Q: The target is large ribosomal subunit protein eL30 from a Hadesarchaea archaeon: MDMEKELARAMQTGKVVLGTDRSLKAVKRGEAKLVILASNCPEDVADDFKHYSKISELKVIHLDKNSRELGIICGVPFTVNVLAVIDPGDSAILSAVGSG

The starting nanobody, numbered sequentially like the target, is: QVKLQESGGGLVQPGESLTLSCAVSVRDLSDIWMGWYRQAPGKQREMVASINMGGNAIYLDSVKGRFTVSRDNTKNTVKLQMNSLKPEDTAIYYCNAFLRNPDWNRVYWGQGTQVTVSS

Folding the sequences together gives this model.
């Protein structure tokens, strides 16, 4: 399963929030189904999201892509440290992480 | 439904200019970044230029001073003026629209247009 392809599809057809603060808010509201962290996401930031994955059904993964690369995958003109998927849309992104 | 329609690619000689244009048909969206990405064979896609509704633009370092992105907010069109073209600028150029909703984001891509700078 190509996570990068599925993320791009989720950006086109689903509901994805970008950025640490917006992602954490979505997680705290129980709206996020998946959190993706860039490979260079600061450890203290990543730990906040990992905490929520231990106490809920939230999936949290690191991509092997830095924040610049993740921004390009998402099709946005800035770096992305963290993103949260609220609705996968037409993508199989939630199935991809579940099969691991 | 958002549709992106690109035009303006082609074959040019080094030092020449091209203008790319892209129309974005949107319905009630107010916070849009529009711009251009490119991908050469065997290379990763890269952001070339992007501009928001307020006219704030971001550029790839290697094109600063040569390329200018602009937009017409009335027509939701974005243009890329490419001056002093170099063989290294050869790539497929993709129009891109990034739509920010208060709670989430959505992105659209064009089909791409070839720009070739020969010799």
């Amino acid at each position: 399963m190509d996570m990068e392809k599925e993320l791009a599809r989720a950006m086109q057809t689903g509901k994805v929030v970008l950025g640490t603060d917006r992602s954490l808010k979505a997680v705290k509201r129980g709206e996020a189904k998946l959190v993706i962290l860039a490979s260079n996401c600061p450890e203290d930031v990543a730990d906040d999201f990992k905490h929520y994955s231990k106490i809920s059904e939230l999936k949290v993964i690191h991509l092997d892509k830095n924040s610049r690369e993740l921004g390009i995958i998402c099709g946005v003109p800035f770096t992305v440290n963290v993103l949260a998927v609220i609705d996968p849309g037409d993508s199989a992104i939630l199935s991809a992480v579940g099969s691991g | 439904q958002v549709k992106l329609q690109e035009s303006g690619g082609g074959l040019v000689q080094p030092g020449e200019s091209l203008t790319l244009s892209c129309a974005v048909s949107v319905r009630d969206l107010s916070d849009i970044w529009m711009g251009w990405y490119r991908q050469a064979p065997g290379k990763q896609r890269e952001m070339v230029a992007s501009i928001n509704m307020g006219g704030n633009a971001i550029y790839l370092d290697s094109v600063k001073g040569r390329f200018t992105v602009s937009r017409d907010n009335t027509k939701n069109t974005v243009k890329l003026q490419m001056n002093s073209l170099k063989p290294e600028d050869t790539a497929i150029y993709y129009c891109n629209a990034f739509l920010r909703n208060p709670d989430w984001n959505r992105v659209y891509w064009g089909q791409g247009t070839q720009v070739t700078v020969s010799s």

A: All structures and effects on binding described here are computed, and none has been tested experimentally.

Q: The first mutant changes the binder's serine 50 to leucine and aspartate 103 to leucine. Ser50, in CDR2, rests on target Pro77, while Asp103, in CDR3, only grazes target Val17 and Ile86. How well does it bind?

A: Probably far less well than the starting design, which remains the baseline. No reliable bound structure emerges, so the cause is unclear.

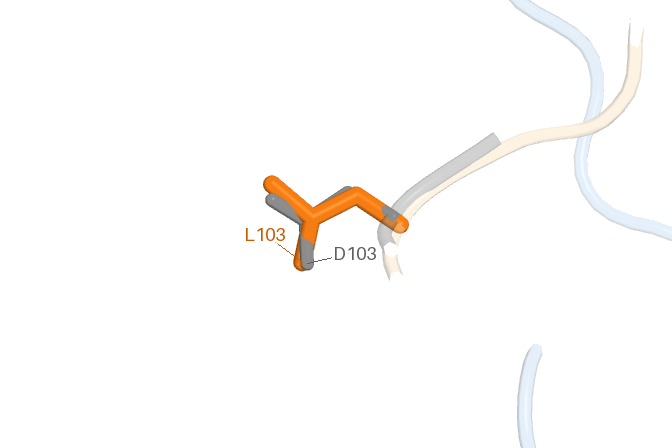
Aspartate 103 to leucine, with the old side chain gray, the new one orange and no target residue (blue in these close-ups) near enough to draw. Dashes in these pictures mark polar contacts in a single prediction; a bond that most other predictions lack is treated as absent in the text.

Q: Which way does affinity move with serine 50 to proline and asparagine 96 to serine? Ser50 touches target Pro77, and Asn96, in CDR3, hydrogen-bonds to the target's Gly75 backbone.

A: Sharply downward, by prediction. Pro50 still meets Pro77, but Ser96 loses the bond, and the binder's framework Tyr37 loses its hydrogen bond to target Val76. The grip on this target loop seems to loosen.

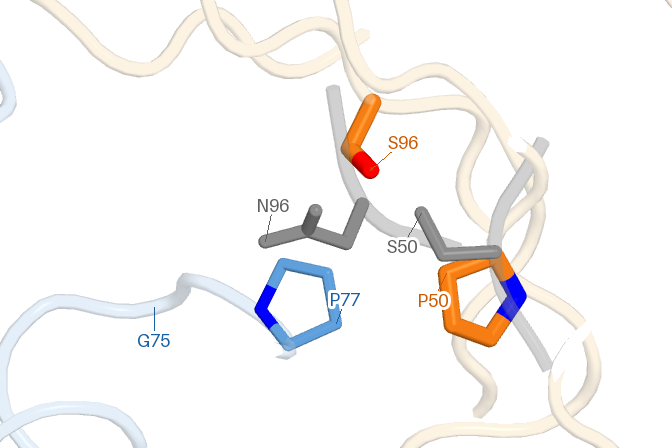
Serine 50 to proline and asparagine 96 to serine, with target Gly75 and Pro77.

Q: Would serine 50 to asparagine and asparagine 105 to arginine compromise the hold? Ser50 lies against target Pro77, while Asn105, in CDR3, bonds to the backbone of target Val16 and touches Leu18.

A: Yes, it likely would. Asn50 keeps its contact and Arg105 keeps the backbone pairing, but the side-chain bond to Val16 goes. The new positive charge also sits near target Arg22, which may repel it.

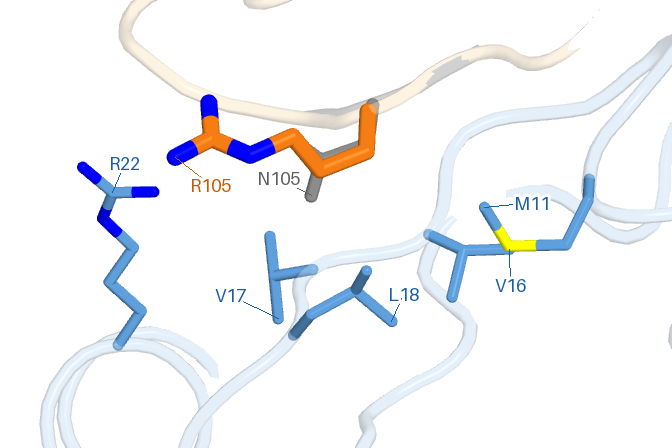
Asparagine 105 to arginine, with target Val16, Leu18 and Arg22.

Q: Do asparagine 105 to leucine and arginine 106 to glutamate strengthen binding? Asn105 meets target Val16 and Leu18, and Arg106, also in CDR3, hydrogen-bonds to the backbone of target Gln12 and Gly14.

A: No, predicted binding is much weaker, with no dependable placement on the target. Glutamate cannot donate hydrogen bonds to backbone carbonyls as arginine can, which is one possible cause.

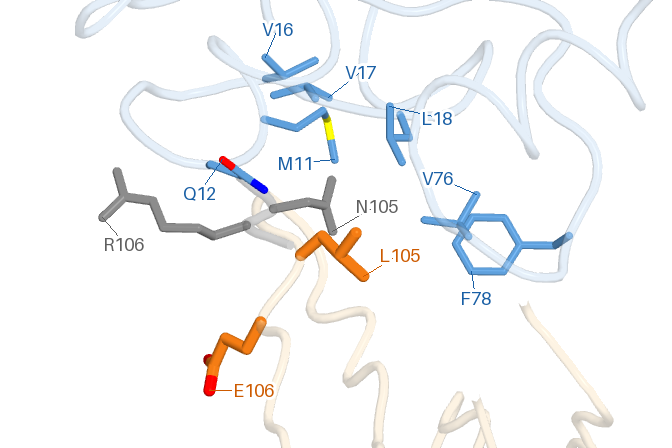
Asparagine 105 to leucine and arginine 106 to glutamate, with target Gln12, Val16 and Leu18.

Q: How does the binder fare with serine 50 to aspartate and arginine 106 to glutamate? Ser50 sits on target Pro77, and Arg106 bonds to target Gln12 and Gly14.

A: It probably binds far less well, and its position is again uncertain. The recurrence of Glu106 casts suspicion on that replacement, though a charge against nonpolar Pro77 could also cost something.

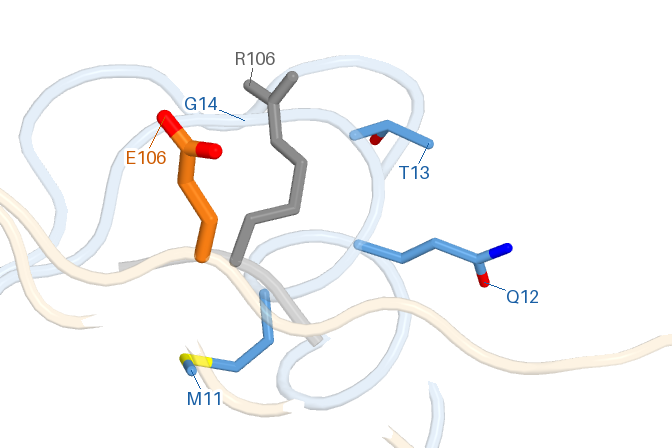
Arginine 106 to glutamate, with target Gln12, Thr13 and Gly14.

Q: Where does affinity go with tryptophan 104 to lysine and arginine 106 to tyrosine? Trp104, in CDR3, leans on target Lys15, and Arg106 holds the backbone on either side of target Thr13.

A: Steeply downward in the prediction. Lys104 still touches Lys15, now like charge against like, and Tyr106 finds no lasting contact. The binder's Asn105 also loses its backbone pairing with target Val16, suggesting that CDR3 slips.

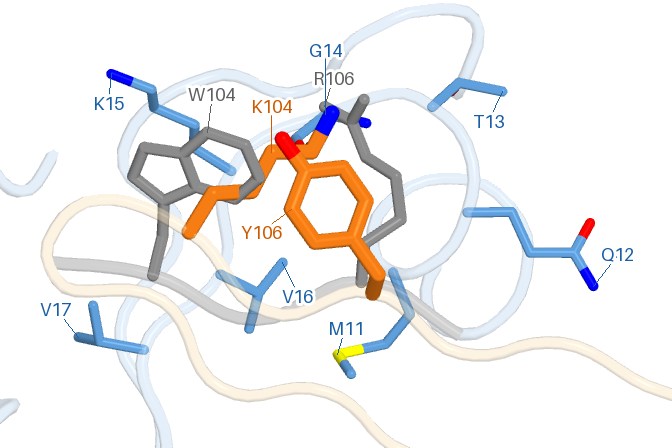
Tryptophan 104 to lysine and arginine 106 to tyrosine, with target Gln12, Gly14 and Lys15.

Q: Would phenylalanine 98 to leucine and asparagine 105 to isoleucine compromise the hold? Phe98, in CDR3, contacts target Leu18, Val76 and Phe78, while Asn105 meets target Val16 and Leu18.

A: Unlikely; the hold probably tightens, and this mutant becomes the baseline. Leu98 keeps Val76 and Phe78, while Ile105 retains the backbone pairing and touches Met11 and Leu18. The binder's Asp103 gains a salt bridge to target Arg29. The loop may settle better on this nonpolar patch, though neither replacement can be credited alone.

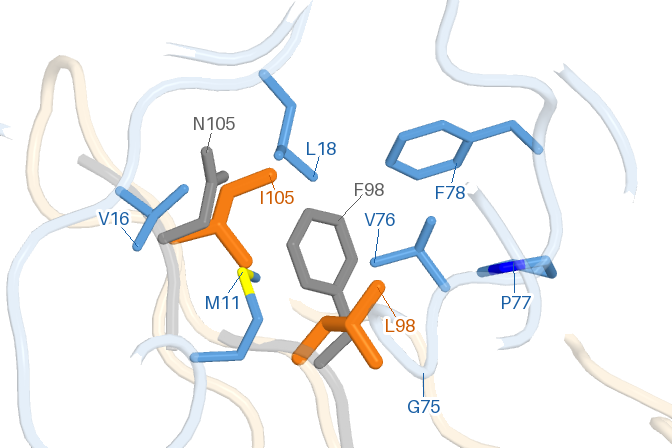
Phenylalanine 98 to leucine and asparagine 105 to isoleucine, with target Met11, Leu18, Val76 and Phe78.

Q: Do arginine 100 to glutamate and tryptophan 104 to glutamate strengthen binding? Arg100, in CDR3, lies against the like-charged target Arg22, and Trp104 covers target Lys15 and Val16.

A: No, binding is predicted to get much weaker. Glu100 does form a salt bridge with Arg22, but Glu104 touches only Lys15, and the binder's Asp103 loses target Arg29. Matching charges apparently cannot make up for the lost ring and salt bridge.

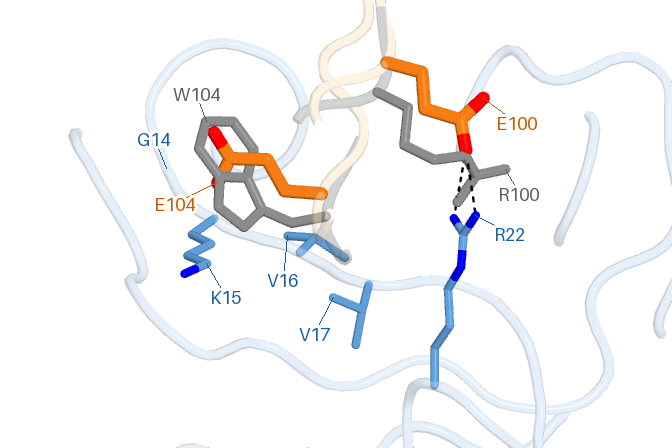
Arginine 100 to glutamate and tryptophan 104 to glutamate, with target Lys15, Val16 and Arg22.

Q: How well does it bind after tryptophan 33 to leucine and tryptophan 104 to glutamine? Trp33, in CDR1, touches target Pro77, and Trp104 touches target Lys15 and Val16.

A: Probably far less well, with no trustworthy complex to inspect. As with lysine and glutamate, a flexible polar chain at 104 may be a poor substitute for a flat ring.

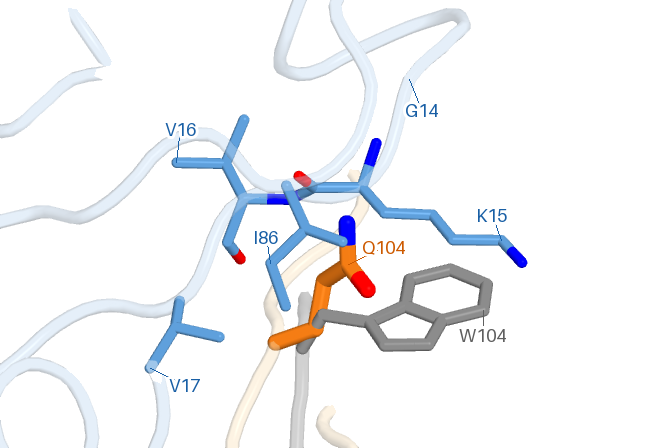
Tryptophan 104 to glutamine, laid onto the baseline's pose, with target Lys15, Val16 and Val17.

Q: Which way does affinity move with serine 50 to arginine and valine 107 to proline? Ser50 abuts target Pro77, while Val107, in CDR3, nestles against target Met11 and shares a backbone hydrogen bond with it.

A: Far downward, by prediction, and the binding position is unresolved. Proline has no backbone NH to donate, and arginine may be too large at 50; either could be responsible.

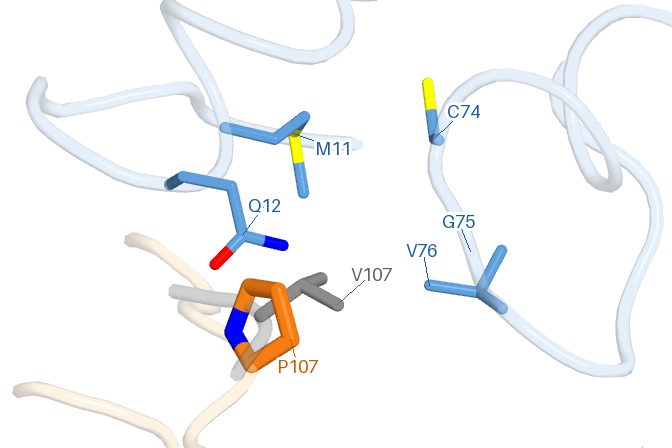
Valine 107 to proline, with target Met11, Gly75 and Val76.

Q: Would aspartate 103 to tryptophan and arginine 106 to glutamate compromise the hold? Asp103 now forms salt bridges with target Arg22 and Arg29, and Arg106 touches target Gln12 and bonds to Gly14.

A: Yes, probably severely. Trp103 offers only a backbone hydrogen bond to Arg22, and Glu106 merely brushes target Met11. Both replacements remove polar anchors, which likely explains the drop.

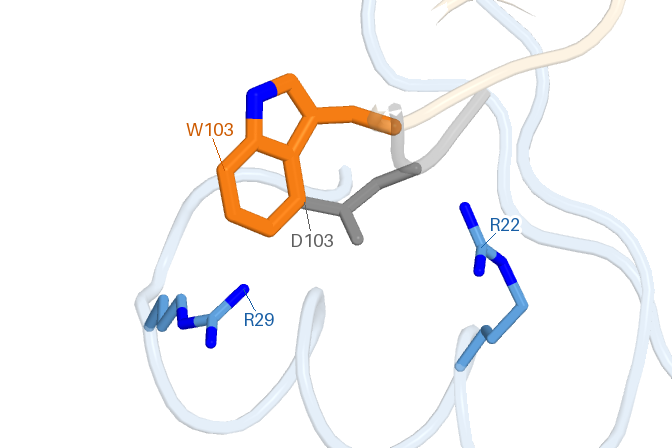
Aspartate 103 to tryptophan, with target Arg22 and Arg29.

Q: Do leucine 98 to phenylalanine and valine 107 to isoleucine strengthen binding? Leu98 rests on target Val76 and Phe78, and Val107 on target Met11.

A: No, modelled binding gets weaker. Phe98 adds target Pro77 and Ile107 keeps valine's contacts, so the contacts do not explain it. The extra bulk may fit less comfortably.

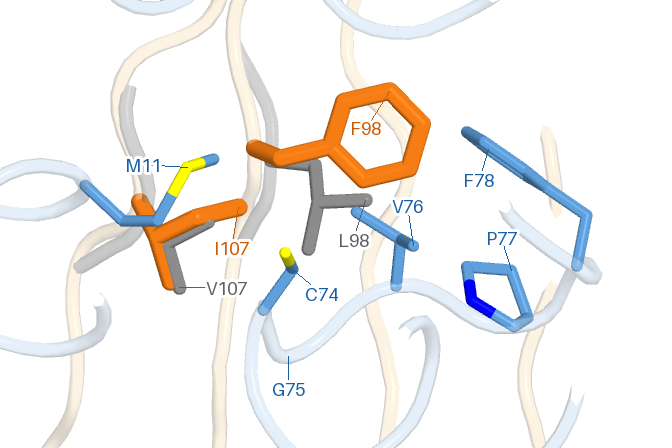
Leucine 98 to phenylalanine and valine 107 to isoleucine, with target Met11, Val76, Pro77 and Phe78.

Q: How well does it bind with arginine 100 to serine and valine 107 to histidine? Arg100 adjoins target Arg22, and Val107 adjoins target Met11.

A: Probably much less well, and no convincing arrangement emerges. Histidine may be too large and polar beside Met11, or Arg100 may be useful despite its charge.

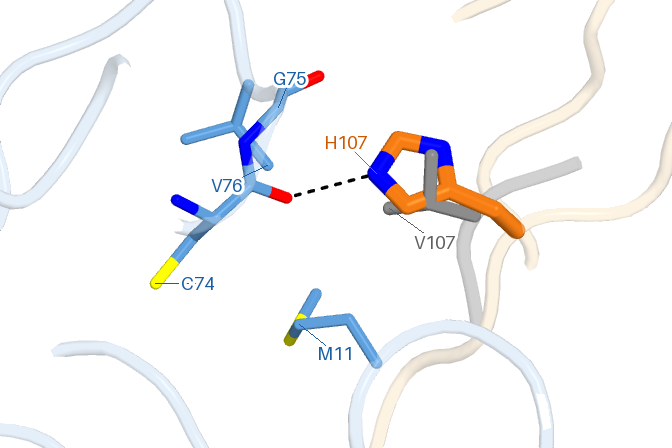
Valine 107 to histidine, with target Met11, Cys74 and Gly75.

Q: Where does affinity go with proline 102 to glycine and isoleucine 105 to serine? Pro102, in CDR3, only skims target Arg22, while Ile105 touches target Met11 and Leu18 and pairs with the Val16 backbone.

A: Upward, by prediction, so both replacements join the baseline. Gly102 makes no steady contact and Ser105 keeps only the backbone pairing, but the binder's Asp103 gains a salt bridge to target Lys25. A more flexible loop may position that aspartate better.

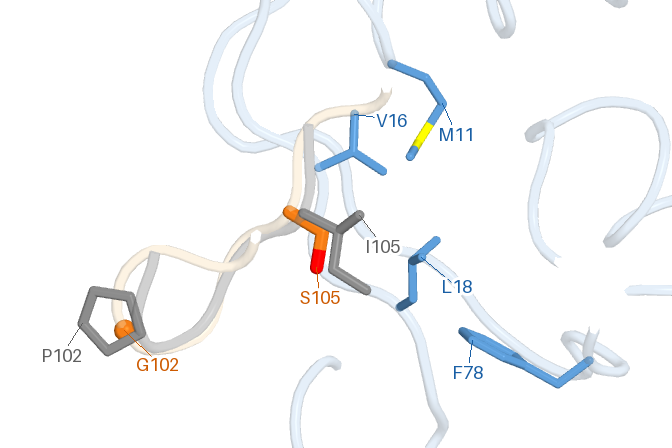
Proline 102 to glycine and isoleucine 105 to serine, with target Met11, Val16 and Leu18.

Q: Would arginine 106 to asparagine and valine 107 to tryptophan compromise the hold? Arg106 touches target Gln12 and bonds to the Thr13 and Gly14 backbone, and Val107 sits against target Met11.

A: Yes, likely by a wide margin, leaving no reliable bound structure. Asparagine may be too short to make arginine's bonds, and tryptophan too large for valine's place.

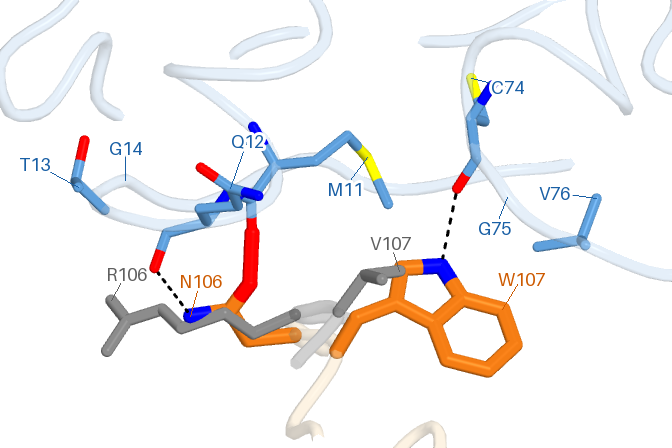
Arginine 106 to asparagine and valine 107 to tryptophan, with target Met11, Gln12, Thr13 and Gly14.

Q: Do isoleucine 58 to leucine and serine 105 to aspartate strengthen binding? Ile58, in CDR2, hardly reaches target Pro77, and Ser105 pairs with the backbone of target Val16.

A: No, predicted binding weakens. Leu58 settles on Pro77, and Asp105 adds a hydrogen bond to target Leu18 and a salt bridge to Arg22, but the binder's Asp103 loses target Lys25. That loss, or the cost of drawing a charge out of water, may outweigh the gains.

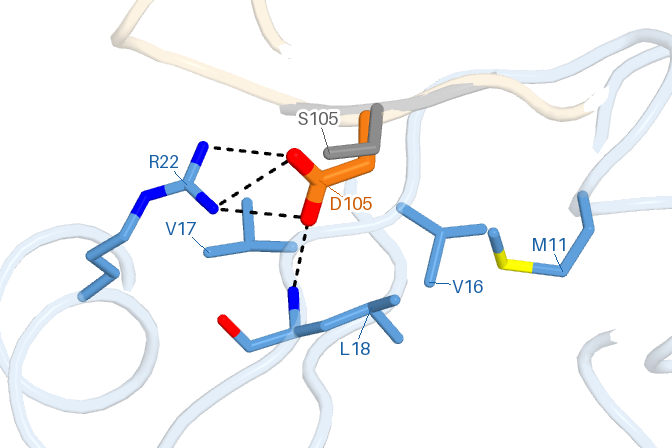
Serine 105 to aspartate, with target Val16, Leu18 and Arg22.

Q: How well does it bind after leucine 98 to valine and serine 105 to threonine? Leu98 touches target Val76 and Phe78, and Ser105 bonds to target Val16.

A: Probably about as well as before, and the baseline stays. Val98 gives up Phe78, while Thr105 keeps the backbone bond and adds target Met11 and Leu18. The small shifts in packing may cancel.

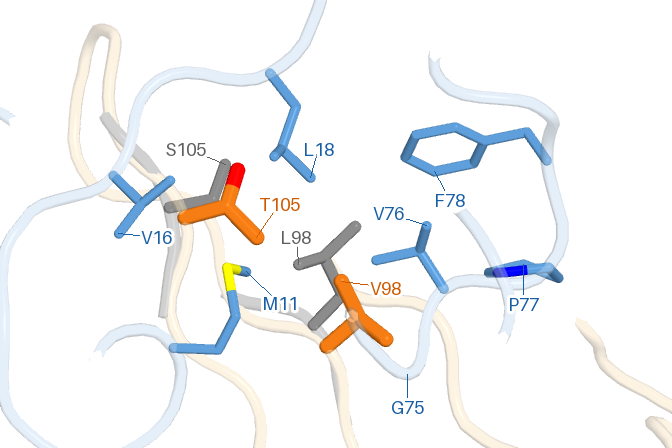
Leucine 98 to valine and serine 105 to threonine, with target Met11, Leu18, Val76 and Phe78.

Q: Which way does affinity move with serine 50 to valine and aspartate 103 to glutamate? Ser50 meets target Pro77, and Asp103 bridges to target Arg22, Lys25 and Arg29.

A: Downward in the prediction. Val50 stays on Pro77, but Glu103 keeps only Arg22, and the binder's Tyr37 loses its bond to target Val76. Side-chain length may matter at 103 as well as charge.

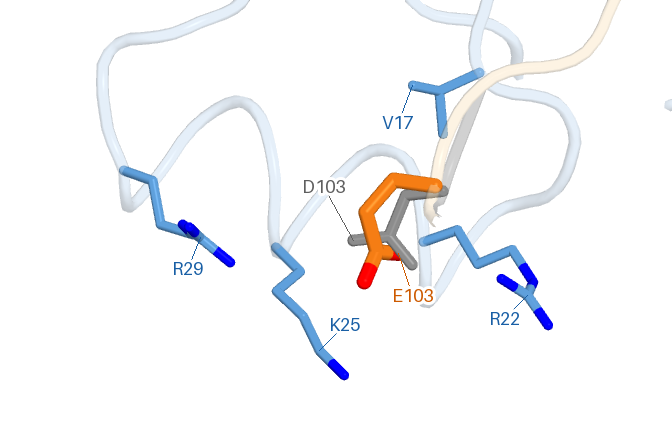
Aspartate 103 to glutamate, with target Arg22, Lys25 and Arg29.

Q: Would tryptophan 33 to glutamine and tryptophan 104 to tyrosine compromise the hold? Trp33 lies on target Pro77 and Phe78, and Trp104 on target Lys15.

A: Unlikely; the hold probably tightens, and both replacements are kept. Gln33 scarcely touches Pro77, while Tyr104 spans Lys15 and Val17. The binder's framework Tyr37 and Arg45 gain packing on target Gly75 and Ile72, respectively. A smaller ring may suit this strand, though the replacements' effects cannot be separated.

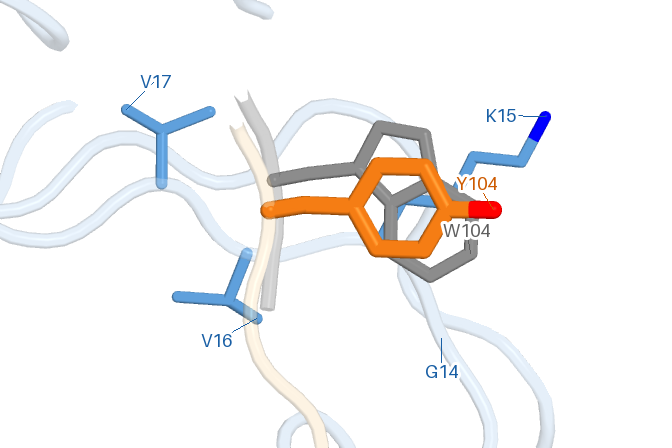
Tryptophan 104 to tyrosine, with target Lys15, Val16 and Val17.

Q: Which design is best overall?

A: That last mutant, which is predicted to bind far better than the start and has a confidently modelled interface. It carries Gln33, Leu98, Gly102, Tyr104 and Ser105: QVKLQESGGGLVQPGESLTLSCAVSVRDLSDIQMGWYRQAPGKQREMVASINMGGNAIYLDSVKGRFTVSRDNTKNTVKLQMNSLKPEDTAIYYCNALLRNGDYSRVYWGQGTQVTVSS

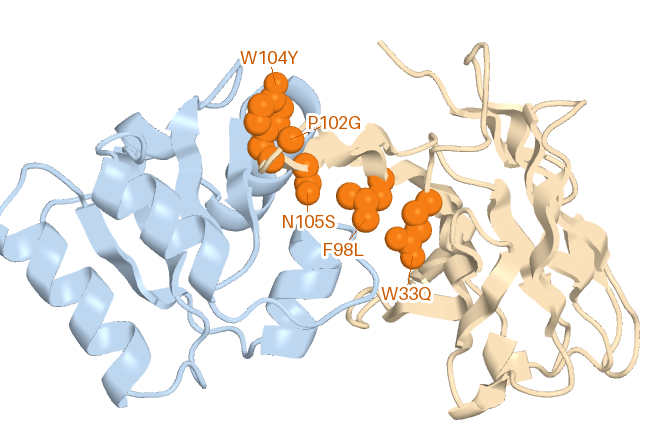
The final complex, with the target pale blue, the binder pale orange and side chains that differ from the start as orange spheres.

Q: What does this target want from a binder?

A: The predictions favor a CDR3 that follows target Met11 through Leu18, with backbone hydrogen bonds from binder positions 105 and 107. They favor an aromatic ring at 104 against target Lys15, a small neutral residue at 105, arginine at 106 for the target backbone around Gly14, and compact valine at 107. Aspartate at 103, with glycine before it, suits the target's basic patch around Lys25.

On the target's Gly75 to Pro77 loop, they favor the binder's Tyr37 and Asn96 for hydrogen bonds, small Ser50, and a modest aliphatic side chain at 98.

They disfavor charge at 104 or 105, bulk or proline at 107, and replacing Ser50, Arg100, Asp103 or Arg106. Every replacement comes paired with another, so these preferences are inferences, and a new contact or salt bridge alone does not ensure better predicted binding.